The target is a PII-uridylyltransferase/glutamine-synthetase adenylyltransferase domain-containing protein from unclassified Deltaproteobacteria.

Target sequence: MNLEECSNLPGWELVEKGICDLRDGRLTEHSWLVTCAVTRLRALGLEIPNAEAGSTEAELQLYRLLVSSEVSDPYYRYNSMLRRLVSFEQALEAVVWRERRAAASDRPELASVQSS

Starting minibinder sequence: MEEKIEKLLKSDKLEMKYKRLLIILLAHAELKPVPEKYAKKIAKYASELIELVKNNASDEEIRKVAKKIGKVALKIGDKPFKKGIKSELKEIQ

Predicted starting complex, target first:
């Protein structure tokens, strides 16, 4: 996965911050957000260190952090961050599929990924 | 109440849409005491949900009990909390 292709994707700013926080061993709202989707993000080609919690634990820890930080509407912020993460995941998946189609054009056509 | 919710959150069998409802409830309960009347009702439904998950009950049975938890939760929170619970109840409909 080309990191420059990620820089233009919606939500990259949250994911990049989370990956940086994970590298530094910091447990922040961004690190927990990235951990929520770590399996999928890694499958799409991102290198994500130190994300050991499962997705349920990560969502719980994210929400606990937001509630304890006394933001005025922790549910709204929680849901907003998750939606932006989903937007990033979808955009990244589209980039990955585009790259796969480009690679397929250089060789005889195989079964379309779209059919599955 | 909280112990039973925590057990449900650790389950690999319970779908995330139900867990999100429980996450919101647990985090708020940790910050603000839940009146005993409602905590007892939630604990009862959480126990029922634990048994349903353990016994591989249908999604319809799980959804019915999860909705009961959400309905009790609507009686105990402030406006932002209630909006969150309402939103998650719509997702499990």

All structures and binding outcomes described here come from computation, not from measurement.

The first design makes two swaps in the binder's helix 2, R20E and I23E, and predicted binding is far weaker than for the starting sequence. Originally, R20 forms a salt bridge with target E59, while I23 nestles against target E59, L60 and Y63. The variant cannot be placed on the target with confidence. Bringing negative charges toward E59 and burying a carboxylate beside L60 and Y63 are both plausible costs, but their effects cannot be separated here. The starting sequence remains the running best.

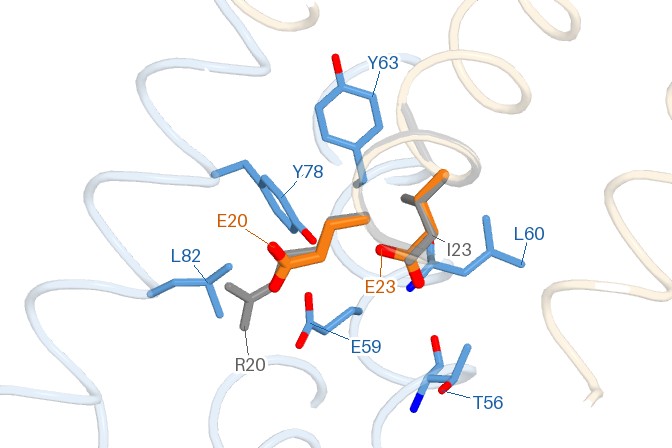
R20E and I23E overlaid on the earlier pose, with old side chains in gray, new ones in orange, and target residues including E59, L60 and Y63 in blue. Dashes in these pictures mark polar contacts in a single prediction; the text counts only contacts that most of the models share.

E6Q, in the binder's helix 1, leaves predicted binding about the same. The glutamate only grazes target R64, and so does the glutamine that replaces it. So marginal a contact apparently gains little from the negative charge, and the swap is not kept.

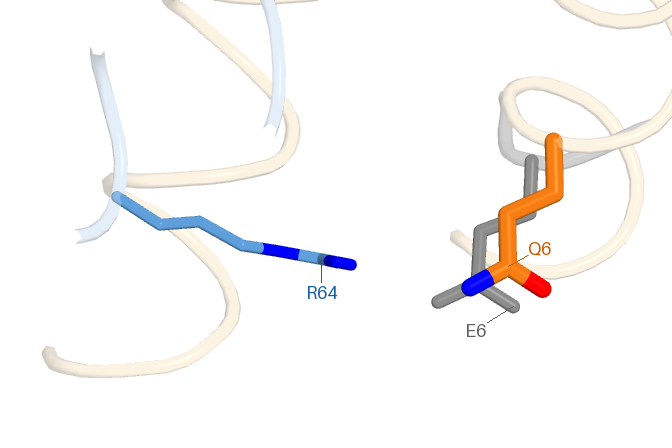
The binder's E6Q swap beside target R64.

With L31K in helix 2, the modelled interaction gets stronger. Leucine rests against target V67; lysine keeps that contact and adds a hydrogen bond to the backbone of V67. The likely advantage is that lysine offers both a hydrocarbon stretch to lie along the valine and an amino tip that can donate to a backbone carbonyl. This design becomes the running best.

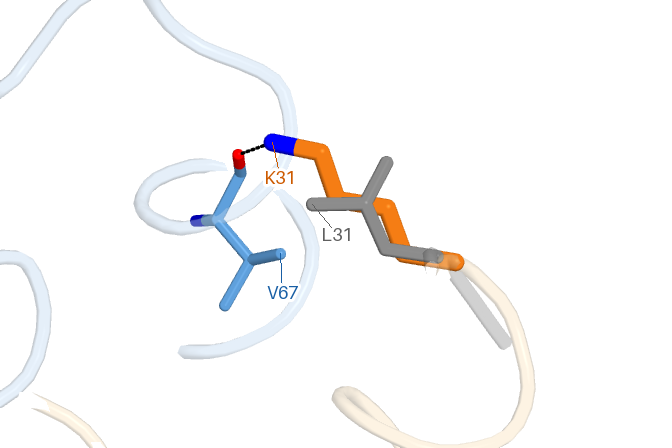
The binder's L31K swap with target V67.

One residue earlier in helix 2, E30N is expected to reduce affinity sharply. E30 makes a salt bridge with target R64, and with asparagine in its place no reliable binding arrangement emerges. Asparagine can still form hydrogen bonds, but it is shorter and uncharged, which probably makes it a poor partner for the arginine. The running best keeps E30.

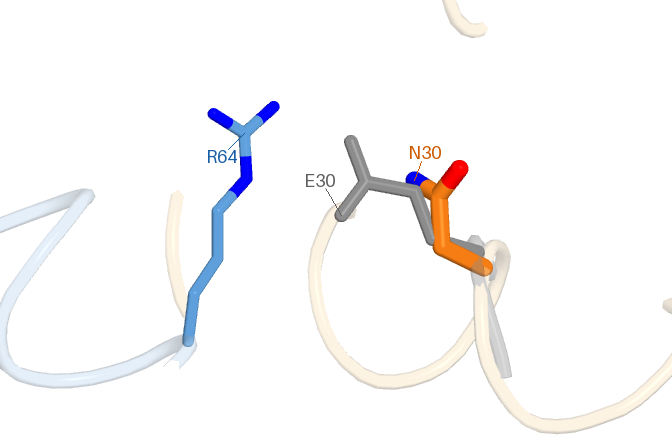
E30N superimposed on the earlier pose, next to target R64.

A design carrying R20Q in helix 2 ranks far lower than the running best. Arginine both lies against target E59 and forms a salt bridge with it, whereas glutamine makes only a hydrogen bond to that residue. Since a polar link survives, the result suggests that reaching E59 is not enough: the positive charge, the packing of the long side chain, or both seem to matter. R20 stays.

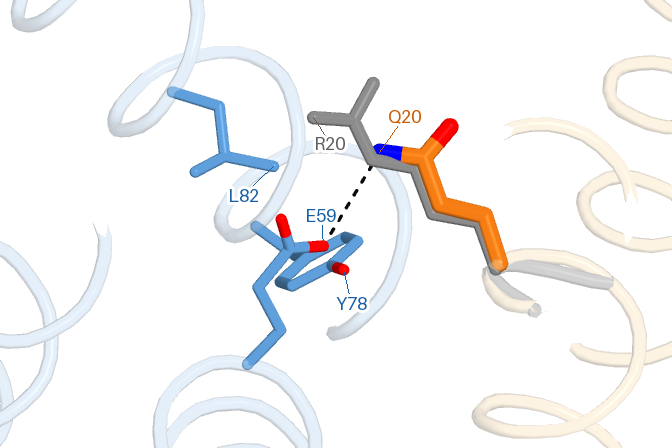
The binder's R20Q swap with target E59, Y78 and L82.

L9E, in helix 1, is predicted to impair binding severely. The leucine sits against target T56, while the glutamate variant has no dependable pose from which to read contacts. Threonine is polar, but its methyl group offers a small nonpolar surface that suits leucine. A carboxylate there would probably give up water without gaining a charged partner. The swap is dropped.

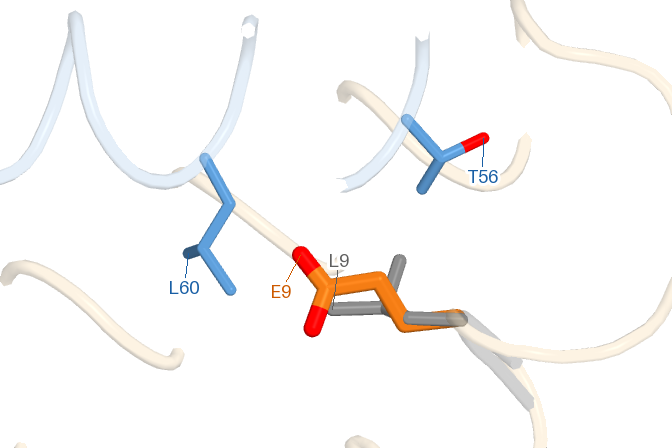
L9E overlaid on the earlier pose, with target T56 and L60.

The next design reverses a charge in helix 2 with E30K, and the modelled interaction gets much weaker. Where glutamate pairs with target R64, lysine would bring one positive charge up to another. Repulsion is a reasonable inference, although the variant's placement is too uncertain to show it. The running best is unchanged.

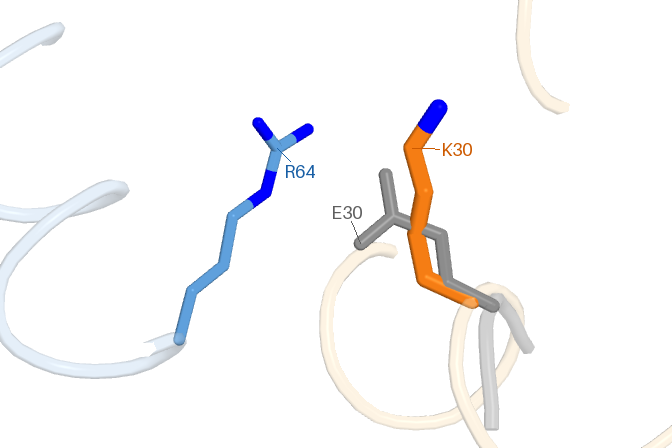
The binder's E30K swap beside target R64.

Trimming the same side chain with E30A also makes predicted binding far weaker. Alanine cannot form the salt bridge to target R64, and the binder again has no convincing position on the target. Alanine suits a helix and introduces neither bulk nor a repelling charge, so the simplest explanation shared by the asparagine, lysine and alanine results is the loss of the salt bridge itself. E30 is retained.

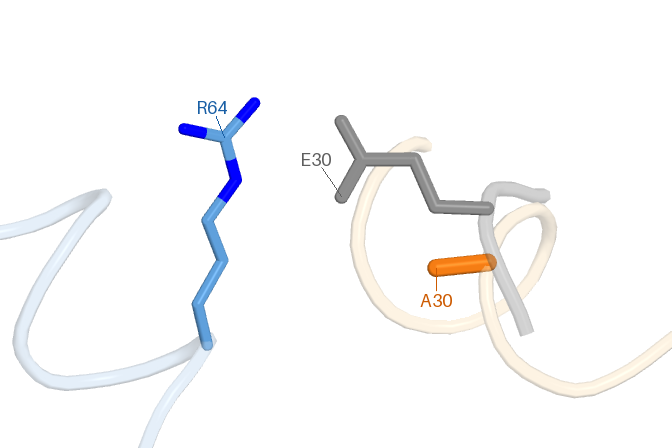
E30A laid over the earlier pose, with target R64.

R20H in helix 2 comes together with G84M in helix 5, and the pair is expected to reduce affinity greatly. In the running best, R20 packs and pairs with target E59, and G84 only skims target Y75. The variant yields no trustworthy complex. Histidine is shorter than arginine and mostly neutral, while methionine needs much more room than glycine, so either swap could be responsible. Neither is carried forward.

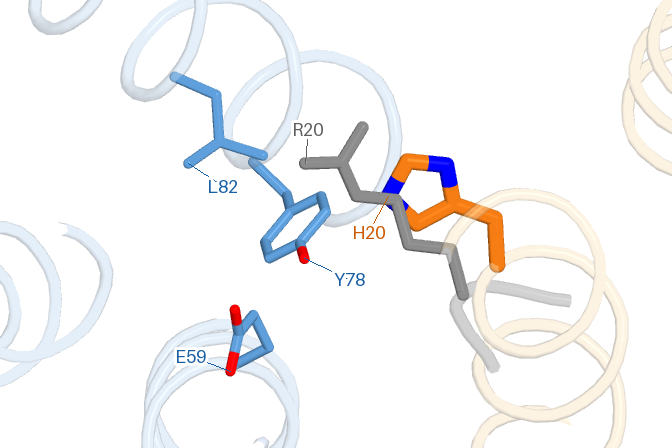
The binder's R20H swap with target E59, Y78 and L82.

With L9M in helix 1, the design ranks lower. The contact moves: leucine touches target T56, whereas methionine leans on target L60. Staying nonpolar may be why this swap costs less than glutamate does at the same position, but the longer, more flexible side chain seems to fit less well than a branched leucine against T56. The running best keeps L9.

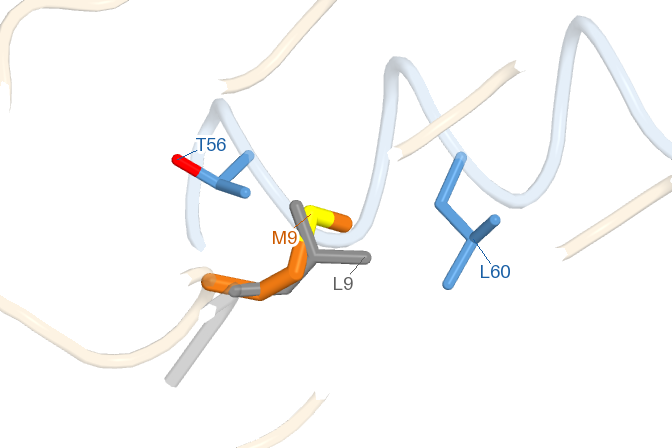
The binder's L9M swap with target T56 and L60.

Combining I23T and K31V, both in helix 2, makes the modelled interaction far weaker. Before the swaps, I23 fits against target E59, L60 and Y63, and K31 touches target V67 and hydrogen bonds to its backbone. Afterward, the binding mode is unresolved. Threonine would put a smaller, more polar side chain in the middle of the interface, and valine's side chain cannot donate a hydrogen bond. How the loss divides between them is unknown, and both are set aside.

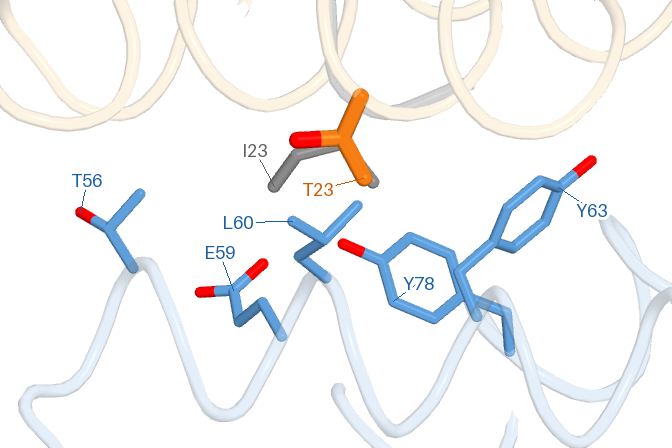
I23T superimposed on the earlier pose, among target residues including E59, L60 and Y63.

R20L, in helix 2, is predicted to impair binding heavily. Leucine might imitate some of arginine's packing against target E59, but it cannot supply the salt bridge, and the variant finds no well-defined pose. Both a neutral polar residue and a nonpolar one fall well short at this position, which points to a need for a long, positively charged side chain. R20 remains in place.

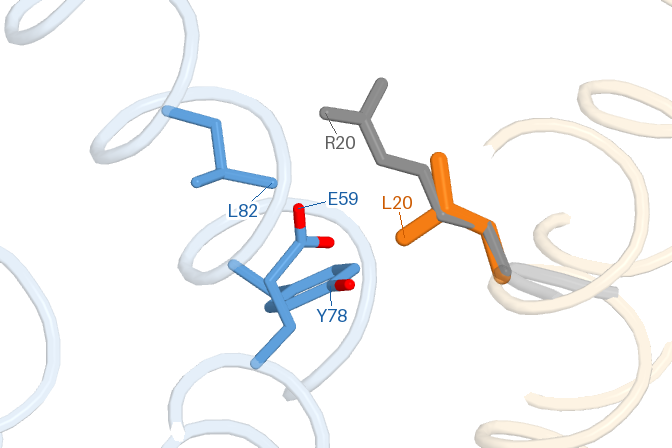
R20L overlaid on the earlier pose, with target E59, Y78 and L82.

Predicted binding is much weaker with G84V in helix 5. Glycine makes only glancing contact with target Y75, and the valine variant cannot be positioned reliably. With so little direct contact to lose, the glycine may matter for the space it leaves: a branched side chain could crowd the tyrosine or disturb the binder's own helix packing. The swap is not adopted.

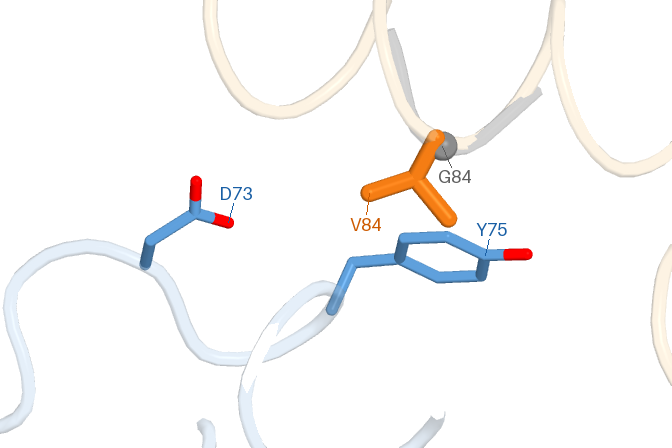
G84V laid over the earlier pose, near target D73 and Y75.

A design pairing A27M with E30P in helix 2 ranks far lower. A27 lies against target Y63 and E30 pairs with target R64 in the running best, but the variant's contacts cannot be assigned with confidence. Proline removes the salt bridge and tends to disrupt a helix. Because the other replacements of E30 are each very costly alone, this result says little about methionine at position 27. Both swaps are discarded.

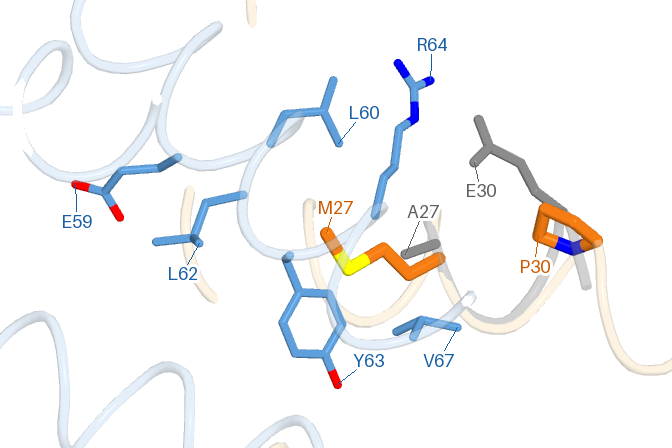
A27M and E30P superimposed on the earlier pose, with target residues including Y63, R64 and V67.

I24H, in helix 2, is expected to reduce affinity by a wide margin. Isoleucine contacts target Y63 and Y75. Histidine hydrogen bonds to Y63 and rests against Y63 and target V67, leaving Y75, and the binder shifts on the target. Binder E6 gains a salt bridge with target R64, and binder L9 and M16 meet target L60. Meanwhile, target T56 loses its contact with L9, along with its hydrogen bond and packing with binder K19. The new contacts apparently do not make up for the old, suggesting that a nonpolar residue against both tyrosines helps seat the binder. I24 is kept.

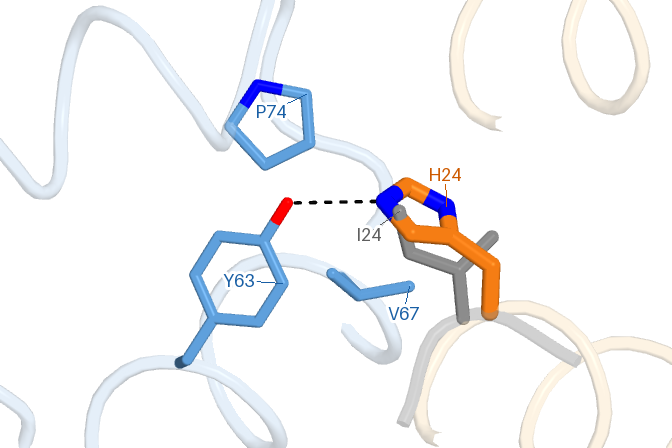
I24H with the old binder overlaid on the new pose, near target Y63, V67 and P74.

E6Q in helix 1 and A39E in helix 3 are together predicted to improve binding. Position 6 only brushes target R64 before and after, and position 39 has no persistent target contact as either alanine or glutamate, so the contacts do not explain the gain. E6Q alone makes little difference in the starting sequence, which hints at a role for A39E or the combination, but A39E is never tested by itself. Both swaps join L31K in the running best.

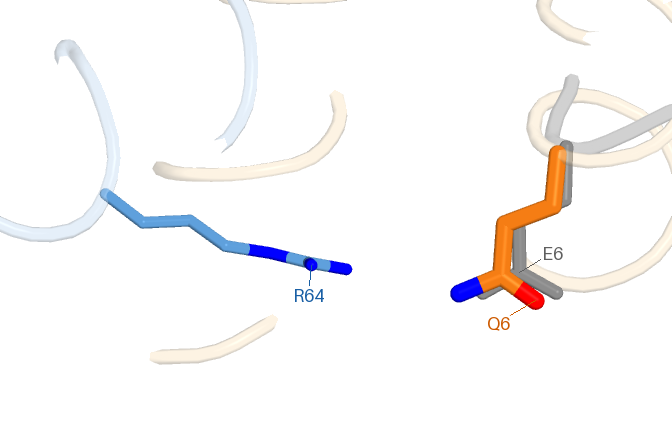
The binder's E6Q swap shown with target R64.

A27V, in helix 2, is expected to enhance affinity. In the running best, alanine touches target Y63 and R64; valine holds on to both and also reaches target V67. Farther along the helix, binder M16 gains contact with target S55, and binder R20 with target E59. Valine's extra methyl groups probably fill space that alanine leaves open and may settle the helix more closely against the target. This design takes over as the running best.

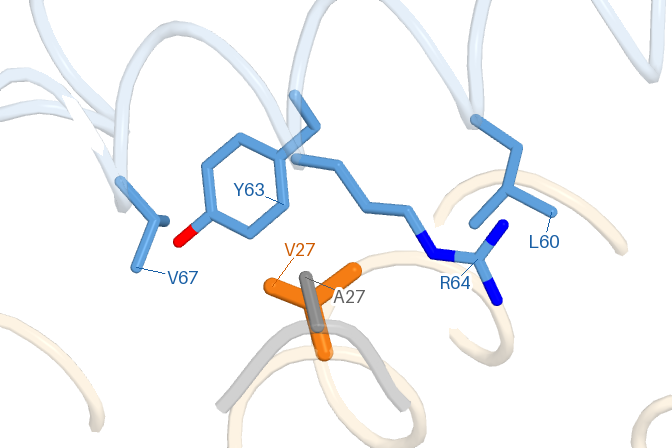
The binder's A27V swap with target L60, Y63, R64 and V67.

With V27A in helix 2 and S87A in helix 5, the modelled interaction gets far weaker. Returning to alanine at position 27 keeps target Y63 and R64 but gives up V67, and binder R20 no longer packs against target E59. At position 87, alanine still touches target Y75 but lacks serine's hydrogen bond to it. The drop is larger than the gain from A27V, which suggests that the serine hydroxyl also contributes, though S87A is not tried alone. Neither swap is kept.

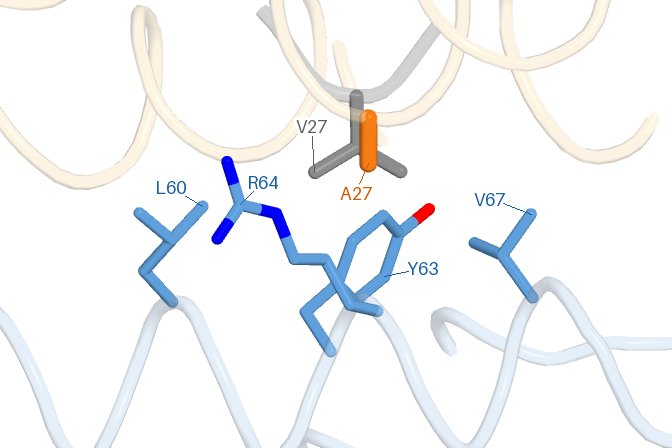
The binder's V27A swap with target L60, Y63, R64 and V67.

The best design overall carries E6Q, A27V, L31K and A39E. It ranks far higher than the starting sequence, and its interface is predicted with confidence.

Final sequence: MEEKIQKLLKSDKLEMKYKRLLIILLVHAEKKPVPEKYEKKIAKYASELIELVKNNASDEEIRKVAKKIGKVALKIGDKPFKKGIKSELKEIQ

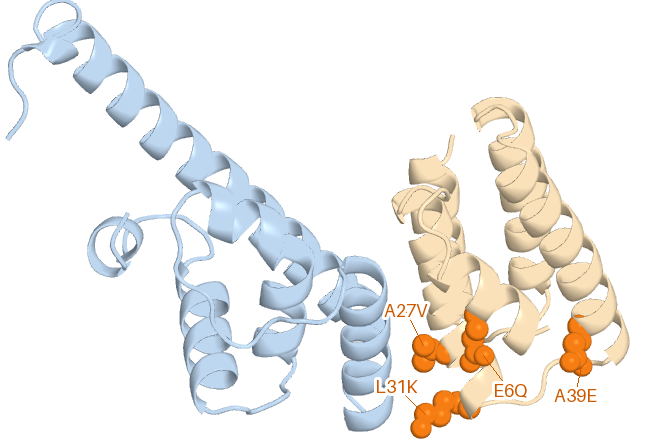
The whole final complex, with the target in pale blue, the binder in pale orange, and the side chains changed by E6Q, A27V, L31K and A39E as orange spheres.

Against this target, the predictions favor a binder helix with a nonpolar center flanked by charges that complement the target's. Binder R20 pairs with target E59, and binder E30 with target R64; every design that replaces either has far weaker predicted binding. Between them, binder I23, I24, L26 and V27 cover the surface around target L60, Y63, V67 and Y75. Valine is preferred to alanine at position 27, and lysine to leucine at position 31, although the final model shows K31 only resting against V67, without the earlier backbone hydrogen bond.

Around that core, binder L9, M16 and K19 gather at target T56, with leucine the best of the residues tried at position 9, and binder S87 and E88 hydrogen bond to target Y75. The roles of M16, K19, L26 and E88 rest on modelled contacts alone, while I23 and S87 are changed only alongside other swaps. Q6 and E39 are favored as a pair, for no evident structural reason. The predictions argue against removing either salt bridge, putting charged or polar side chains at positions 9, 23 or 24, and adding bulk at G84.